# Designing a minibinder for a DUF2493 protein

The target is a DUF2493 domain-containing protein from Gemmatimonadota. Its site is mostly helical, mixing hydrophobic and charged side chains. All structures and binding outcomes here are computed predictions, not assay results.

Target sequence: MKTVFIGGSRKVFRLNEQIRLKLAEITERGFHVLVGDANGADRAVQAQLRDWGYTKVTVFFVGGAPRNNEGAWPTERIAPPSSARGADYYGAKDVVMARNAEAGLMIWDGKSKGTLANVRNLVREHKPVAVYVSQQKRFKNILDEAELQALSSGKQFGTAQSQAGTQAELFVGATVRTAARKRRRRAV

Starting binder, 92 residues: MDDDDFDEDSELLLDKFLKFAKFADELLEYLFSTLDPEELLKIMKKAKKRFKKILSKLPKDSFSYKVIKDLGTSFLEDFEEELEEKIKEAKQ

In silico complex, binder last:
Amino acid sequence: MKTVFIGGSRKVFRLNEQIRLKLAEITERGFHVLVGDANGADRAVQAQLRDWGYTKVTVFFVGGAPRNNEGAWPTERIAPPSSARGADYYGAKDVVMARNAEAGLMIWDGKSKGTLANVRNLVREHKPVAVYVSQQKRFKNILDEAELQALSSGKQFGTAQSQAGTQAELFVGATVRTAARKRRRRAV
Amino acid sequence: MDDDDFDEDSELLLDKFLKFAKFADELLEYLFSTLDPEELLKIMKKAKKRFKKILSKLPKDSFSYKVIKDLGTSFLEDFEEELEEKIKEAKQ
């Protein structure tokens, strides 16, 4: 089964048509969605998937209960290290989602360091990640550390401008992975 | 052959819709830069009629119906709002 980590900035609380189209493509391909419980992008994604009746979702959370579970989906509770505080405490679930997923979709306000850390974790595991940068109103497929560095530095946008004319495939390996959405086998 | 054919798979219709939707923003930008409000209004009315016909081919409780209805309704609302602004500016 293909698994995707979907996340984004807490200051992104509406999904535009481009993001919703990408979500529709992910769901049409039958991906299992890993999503956090936060306000902002997490909740907006959850609400969209709920409205469409999509069921292949797991909500990850820390603490006693999920902050948001808009679709009443199965949940997975993550126990952060006892020393984790603040962003590290809540970020423990994001590390697990990045490790468990085969790809990522990140909705980034251009500022959130937590969202950028999610992209970095996926790239370090050689997993494709599509990043929607709200200020540029475009998706960027991030494949390696060089592209991640260009994304994070922001002020050296020659690379971003060269990528701006492409609404790329769902993920870099999407065309190769289209057959894999059959999930090869369910039975033994 | 008619797009209304009930034999068409709901997943195939969703796939075709999503492929079209990828170009919809660019197409709309082109149309607004090229056509006057009367021409745009005619196109919008035809698009609404076509959209309703596509939805009528799908079970209302299906995933495909919900996705197409949601995305298509949002697109048509944006089209209508932008056209109303263009008409308002033309009257000033």
């Amino acid at each position: 089964m293909k698994t995707v980590f979907i996340g984004g900035s807490r200051k992104v609380f509406r999904l535009n048509e481009q993001i919703r189209l990408k979500l529709a493509e992910i769901t049409e391909r039958g991906f299992h969605v890993l999503v956090g419980d936060a306000n902002g992008a997490d909740r907006a994604v959850q609400a969209q998937l709920r409205d469409w009746g999509y069921t292949k979702v797991t909500v990850f959370f820390v603490g006693g209960a999920p902050r948001n579970n808009e679709g009443a989906w199965p949940t997975e509770r993550i126990a952060p290290p006892s020393s984790a505080r603040g962003a590290d405490y809540y970020g423990a679930k994001d590390v697990v989602m990045a490790r468990n997923a085969e790809a990522g979709l990140m909705i980034w306000d251009g500022k959130s360091k937590g969202t950028l850390a999610n992209v970095r974790n996926l790239v370090r595991e050689h997993k494709p990640v599509a990043v929607y940068v709200s200020q540029q109103k475009r998706f960027k497929n991030i494949l390696d550390e060089a592209e991640l560095q260009a994304l994070s530095s922001g002020k050296q946008f020659g690379t971003a401008q060269s990528q701006a004319g492409t609404q790329a495939e769902l993920f870099v390996g999407a065309t190769v992975r289209t057959a894999a959405r059959k999930r090869r086998r369910r039975a033994v | 052959m008619d797009d209304d054919d009930f034999d068409e798979d709901s997943e195939l219709l969703l796939d075709k819709f999503l492929k079209f939707a990828k170009f919809a923003d660019e197409l709309l930008e082109y149309l607004f830069s090229t056509l006057d409000p009367e021409e745009l209004l005619k196109i919008m009315k035809k698009a609404k009629k076509r959209f309703k016909k596509i939805l009528s081919k799908l079970p209302k409780d299906s995933f495909s119906y919900k996705v197409i209805k949601d995305l298509g309704t949002s697109f048509l609302e944006d089209f209508e709002e932008e056209l109303e602004e263009k008409i308002k500016e033309a009257k000033q």

On the binder's first helix, Leu14, Leu18, Ala21 and Lys22 lie along target Leu21, Ala24, Glu25 and Glu28. On its third, Phe63, Lys66, Val67 and Leu71 gather around target Trp52, while binder Asp70 and Ser74 engage target Arg20. Each variant is compared with the baseline, the best design so far.

## Alanine 21 to leucine

Does changing binder alanine 21 to leucine weaken binding?

Result: No, it is predicted to strengthen it, and this variant becomes the baseline. Alanine rests against target Leu21, whereas leucine, in a shifted pose, only grazes that residue and target Glu17. Leucine offers more hydrophobic surface, but these light contacts do not explain the gain.

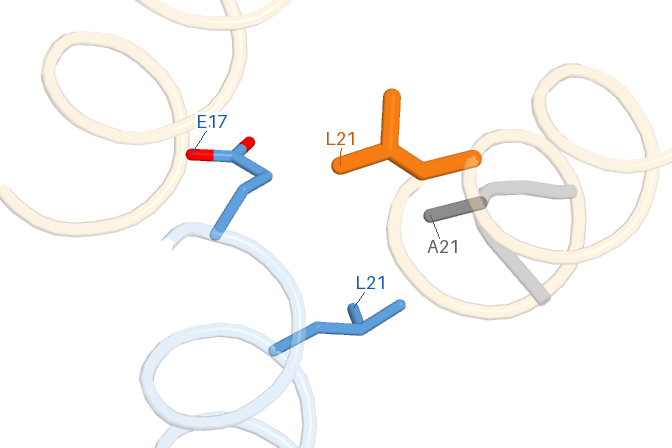
Alanine 21 (gray) to leucine (orange), with target Glu17 and Leu21 (blue). Here and below, any dashes link polar atoms that lie close in one sampled model; only those that persist from model to model count as bonds in the text.

## Leucine 27 to asparagine

Good or bad for binding: binder leucine 27 to asparagine?

Result: Neither, by prediction, so the baseline stays. The pose shifts, but neither side chain at this first-helix position keeps a contact with the target.

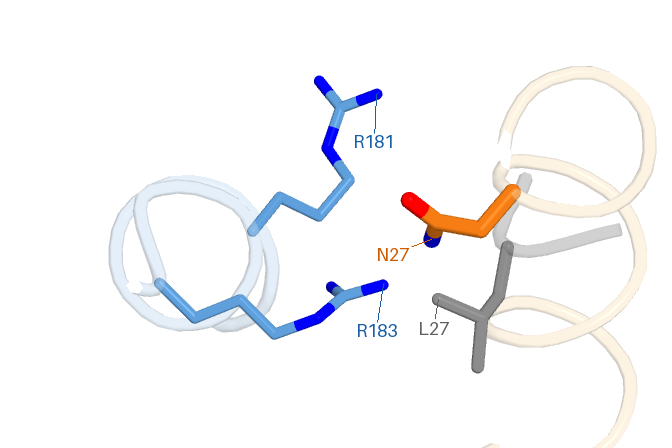
Leucine 27 to asparagine, with target Arg181 and Arg183.

## Lysine 22 to arginine

Is binding lost on changing binder lysine 22 to arginine?

Result: No, predicted binding improves, and arginine is carried forward. Both residues form a salt bridge with target Glu25. Lysine also lies against target Leu21 and near the like-charged target Arg177; arginine does neither. As the pose shifts, binder Leu21 settles against target Leu21. Less repulsion and better neighboring packing may both contribute.

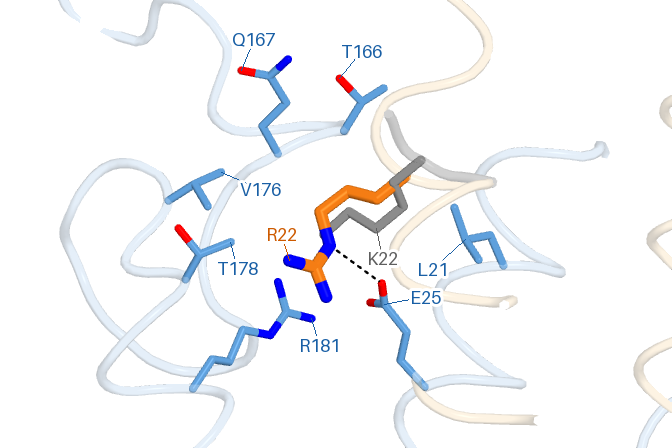
Lysine 22 to arginine, with target residues including Leu21 and Glu25.

## Leucine 18 to tryptophan, arginine 22 to glutamate, phenylalanine 23 to methionine, serine 74 to asparagine

Do these four binder substitutions weaken binding?

Result: Yes, severely in the model, and the baseline stands. No reliable pose emerges, so only the old contacts offer clues. Binder Leu18 fits against target Leu21, Ala24, Glu25 and Glu28, where tryptophan may be too bulky. Glutamate at 22 would face target Glu25 with a like charge. Binder Ser74's hydrogen bond to target Arg20 is also at risk, while binder Phe23 has no lasting contact. No single substitution can be blamed.

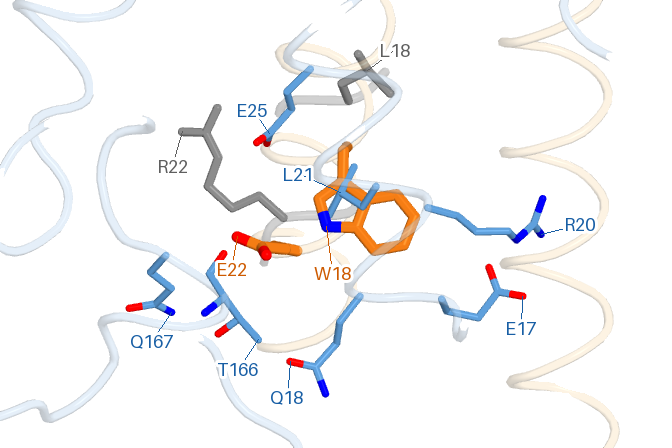
Leucine 18 to tryptophan and arginine 22 to glutamate, overlaid on the baseline pose, with target residues including Leu21 and Glu25.

## Leucine 14 to histidine, arginine 22 to glutamate, leucine 71 to glutamine, aspartate 78 to lysine

Good or bad for binding: these four binder substitutions together?

Result: Bad, with a large predicted loss, and none is kept. The variant cannot be placed with confidence. In the baseline, binder Leu14 leans on target Glu28, and binder Leu71 on target Arg20 and Trp52. Making both polar and reversing the charge at 22 may outweigh any benefit of removing binder Asp78 from beside target Glu17.

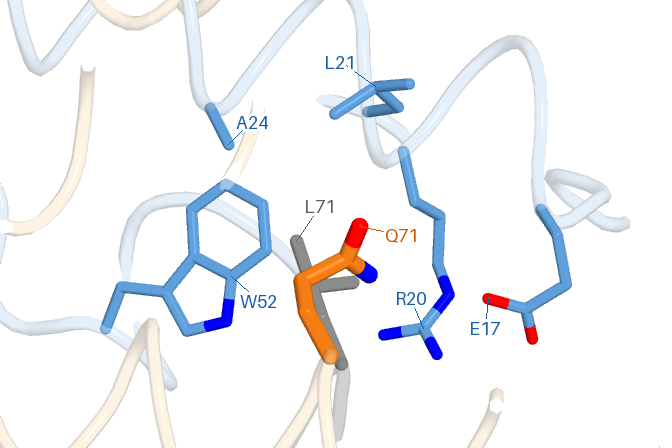
Leucine 71 to glutamine, overlaid on the baseline pose, with target residues including Arg20 and Trp52.

## Arginine 50 to serine

Is binding lost on changing binder arginine 50 to serine?

Result: No, it is predicted to be preserved, and the baseline is unchanged. Although the pose moves, this second-helix position holds no target contact with either side chain.

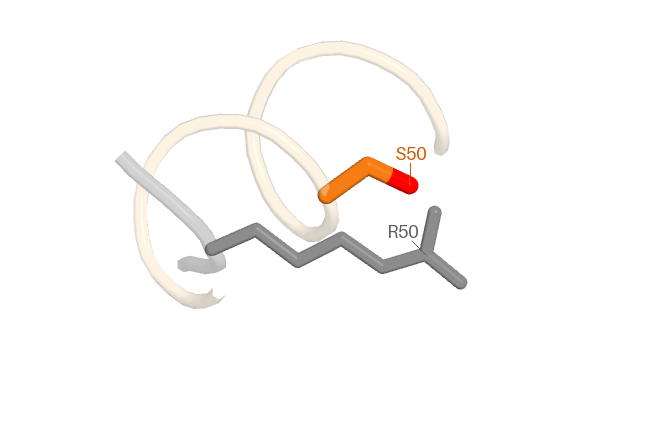
Arginine 50 to serine, with no target residue close enough to draw.

## Arginine 22 to tyrosine

Does changing binder arginine 22 to tyrosine weaken binding?

Result: Yes, it is predicted to, so arginine stays. In a shifted pose, tyrosine lies against target Leu21, but the salt bridge to target Glu25 is gone. Aromatic packing seems a poor trade for that charge pair.

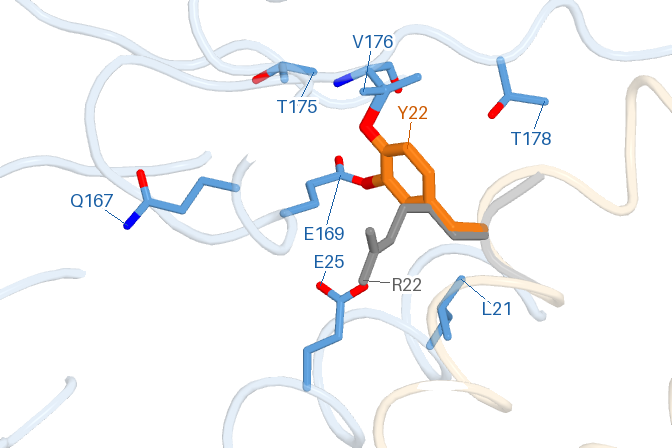
Arginine 22 to tyrosine, with target residues including Leu21 and Glu25.

## Aspartate 15 to asparagine, leucine 18 to isoleucine, lysine 19 to proline, aspartate 70 to asparagine

Good or bad for binding: this set of binder substitutions?

Result: Very bad, as computed, and the baseline holds. No dependable pose is found. Binder Asp70 normally forms a salt bridge with target Arg20 and hydrogen bonds with target Gln48 and Trp52; asparagine lacks its charge. Binder Lys19 makes no lasting contact, but proline could distort the first helix, and isoleucine could fit poorly at 18. Neutralizing binder Asp15 near target Glu28 might ease repulsion, but these effects cannot be separated.

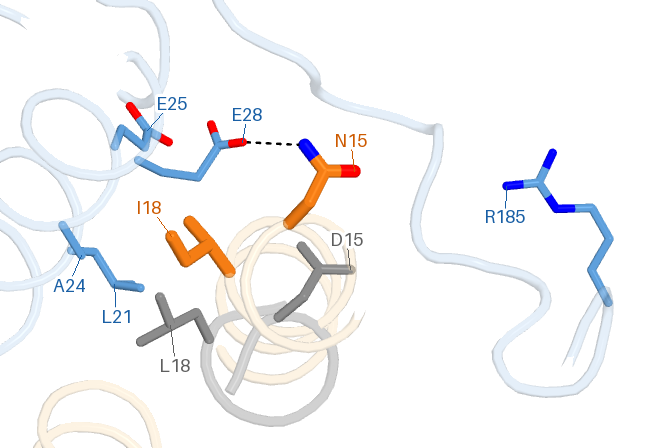
Leucine 18 to isoleucine and aspartate 15 to asparagine, with target residues including Ala24, Glu25 and Glu28.

## Glutamate 11 to histidine

Is binding lost on changing binder glutamate 11 to histidine?

Result: No, a gain is predicted, and histidine joins the baseline. The pose shifts, yet both side chains merely brush target Glu28 from the first helix. Removing a negative charge near that glutamate may help, though so faint a contact leaves the reason uncertain.

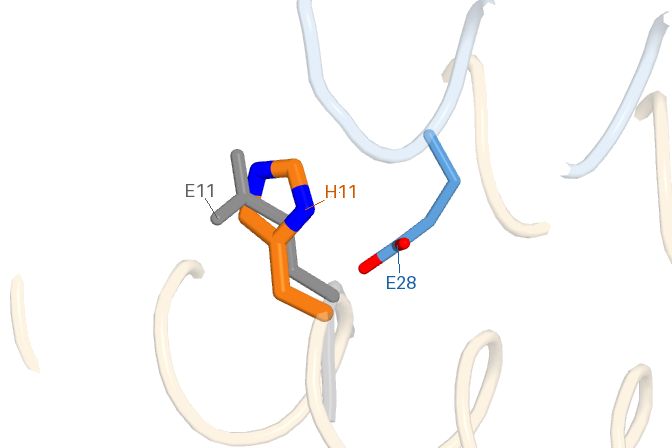
Glutamate 11 to histidine, with target Glu28.

## Serine 74 to aspartate

Does changing binder serine 74 to aspartate weaken binding?

Result: Yes, modelled binding weakens, and serine stays. Its hydrogen bond to target Arg20 becomes a salt bridge, but aspartate also presses against the negative target Glu17. The pose shifts, and binder Leu71 loses its packing against target Trp52. Repulsion and lost packing probably cost more than the bridge earns.

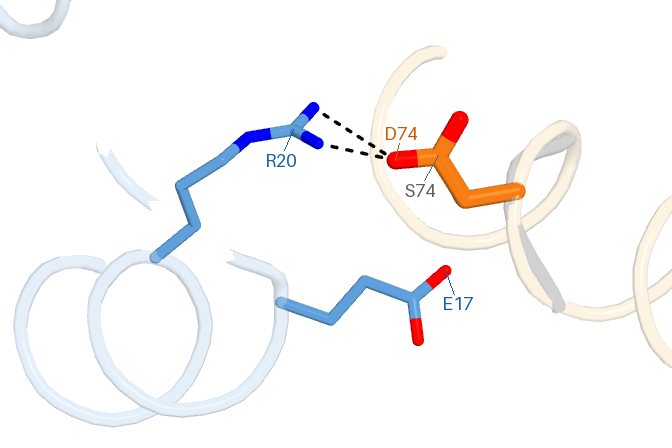
Serine 74 to aspartate, with target Glu17 and Arg20.

## Aspartate 9 to phenylalanine

Good or bad for binding: binder aspartate 9 to phenylalanine?

Result: Neither good nor bad in the prediction, so aspartate remains. Neither residue engages the target from this spot early in the first helix.

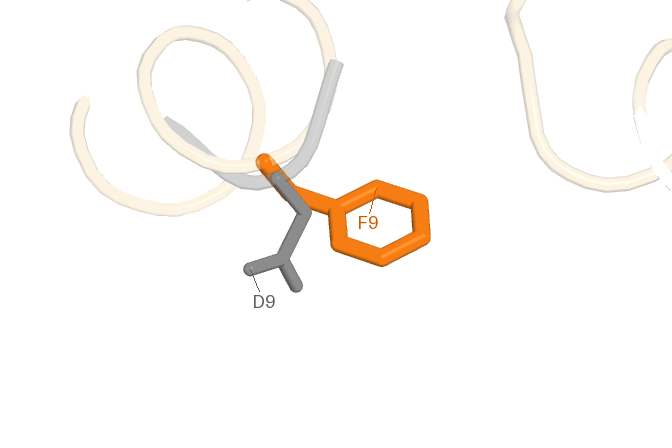
Aspartate 9 to phenylalanine, with no target residue near enough to show.

## Phenylalanine 20 to glutamine, aspartate 25 to glutamine, leucine 27 to asparagine, leucine 41 to glutamate

Is binding lost with these four binder substitutions?

Result: No, computed binding improves, and all four enter the baseline. Only binder Gln25 reaches the target, lightly touching its Glu17, Gln18 and Leu21, where aspartate has no stable contact. Positions 20 and 27 in the first helix and 41 in the second remain unengaged. In the shifted pose, binder Arg22 gains packing against target Leu21, though it also nears the like-charged target Lys22. The asparagine alone makes little difference on an earlier baseline, and the credit belongs to the group.

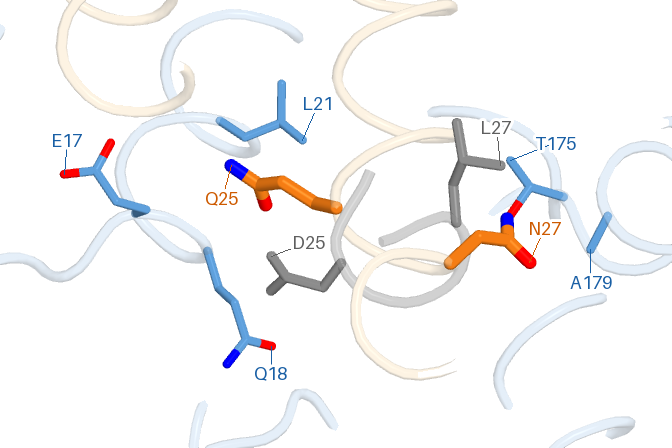
Aspartate 25 to glutamine and leucine 27 to asparagine, with target residues including Glu17, Gln18 and Leu21.

## Aspartate 9 to phenylalanine, revisited

Does changing binder aspartate 9 to phenylalanine weaken binding on this baseline?

Result: No, predicted binding looks unaffected, and the substitution is left out. The pose moves, but position 9 still finds no partner on the target.

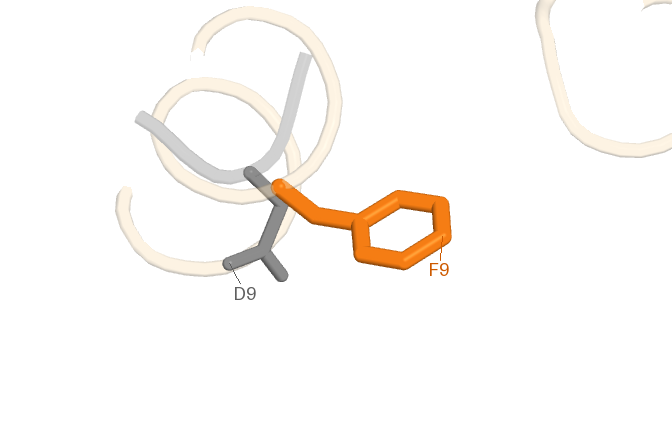
Aspartate 9 to phenylalanine, again with no target residue in range.

## Leucine 12 to glutamate

Good or bad for binding: binder leucine 12 to glutamate?

Result: Neither, as modelled, and leucine stays. Despite a shift in pose, neither side chain holds a target contact, which may be why this first-helix position tolerates a charge.

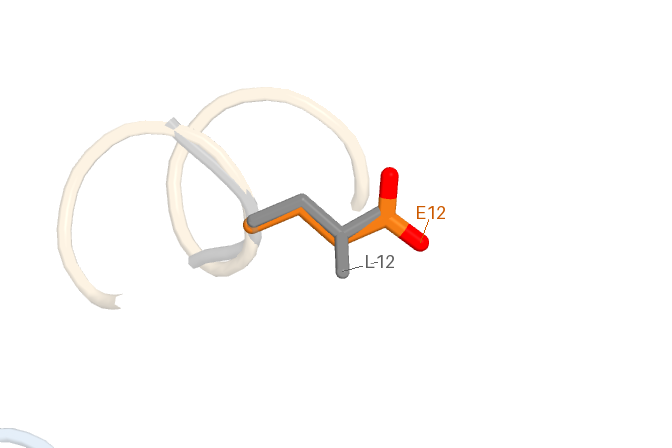
Leucine 12 to glutamate, with no target residue close enough to appear.

## Phenylalanine 23 to tyrosine, glutamine 25 to leucine, leucine 71 to methionine, serine 74 to aspartate

Is binding lost when these binder substitutions come together?

Result: Yes, predicted binding declines, and the baseline is retained. The pose shifts, and position 23 trades packing against target Lys182 for packing and backbone hydrogen bonds with target Gln167 and Ala168. Binder Leu25 skims only target Leu21, while binder Met71 keeps target Arg20 and Trp52 and adds target Leu21. Binder Asp74 again replaces a hydrogen bond to target Arg20 with a salt bridge. Its showing alone makes it a suspect, but this variant does not isolate the cause.

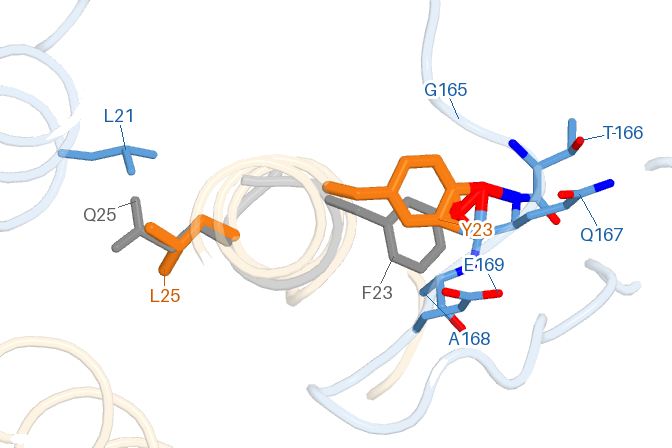
Phenylalanine 23 to tyrosine and glutamine 25 to leucine, with target residues including Leu21, Gln167 and Ala168.

## The resulting design

The best design is predicted to bind far better than the start. It carries His11, Gln20, Leu21, Arg22, Gln25, Asn27 and Glu41. In its confidently modelled interface, binder Phe23 also rests on target Lys182, and binder Glu26 hydrogen-bonds to the backbone of target Thr175.

Final sequence: MDDDDFDEDSHLLLDKFLKQLRFAQENLEYLFSTLDPEELEKIMKKAKKRFKKILSKLPKDSFSYKVIKDLGTSFLEDFEEELEEKIKEAKQ

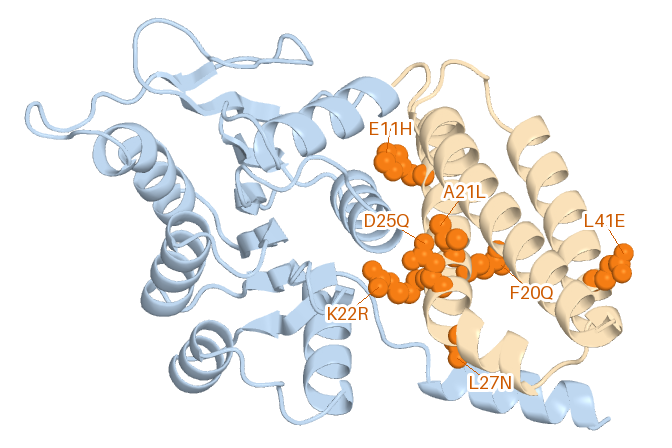
The whole complex, with the target pale blue, the binder pale orange and the substituted side chains as orange spheres.

## What does this target want from a binder?

On the binder's first helix, the predictions favor leucines at 14, 18 and 21, covering the target helix from Leu21 to Glu28. They favor a positive residue at 22 opposite target Glu25, preferably arginine, and histidine over glutamate at 11.

On the third helix, the favored design keeps Phe63, Lys66, Val67 and Leu71 packed around target Trp52. Binder Asp70 links target Arg20, Gln48 and Trp52, and a small, neutral Ser74 hydrogen-bonds to target Arg20. Apart from Ser74, these residues, like Leu14 and Leu18, are supported by their contacts rather than by single substitutions.

The predictions argue against giving up the salt bridge at 22 or placing aspartate at 74, near target Glu17. More tentatively, they discourage proline within the first helix and polar replacements for the interface leucines. A new contact is expected to help only if it outweighs what it displaces and the repulsion it brings.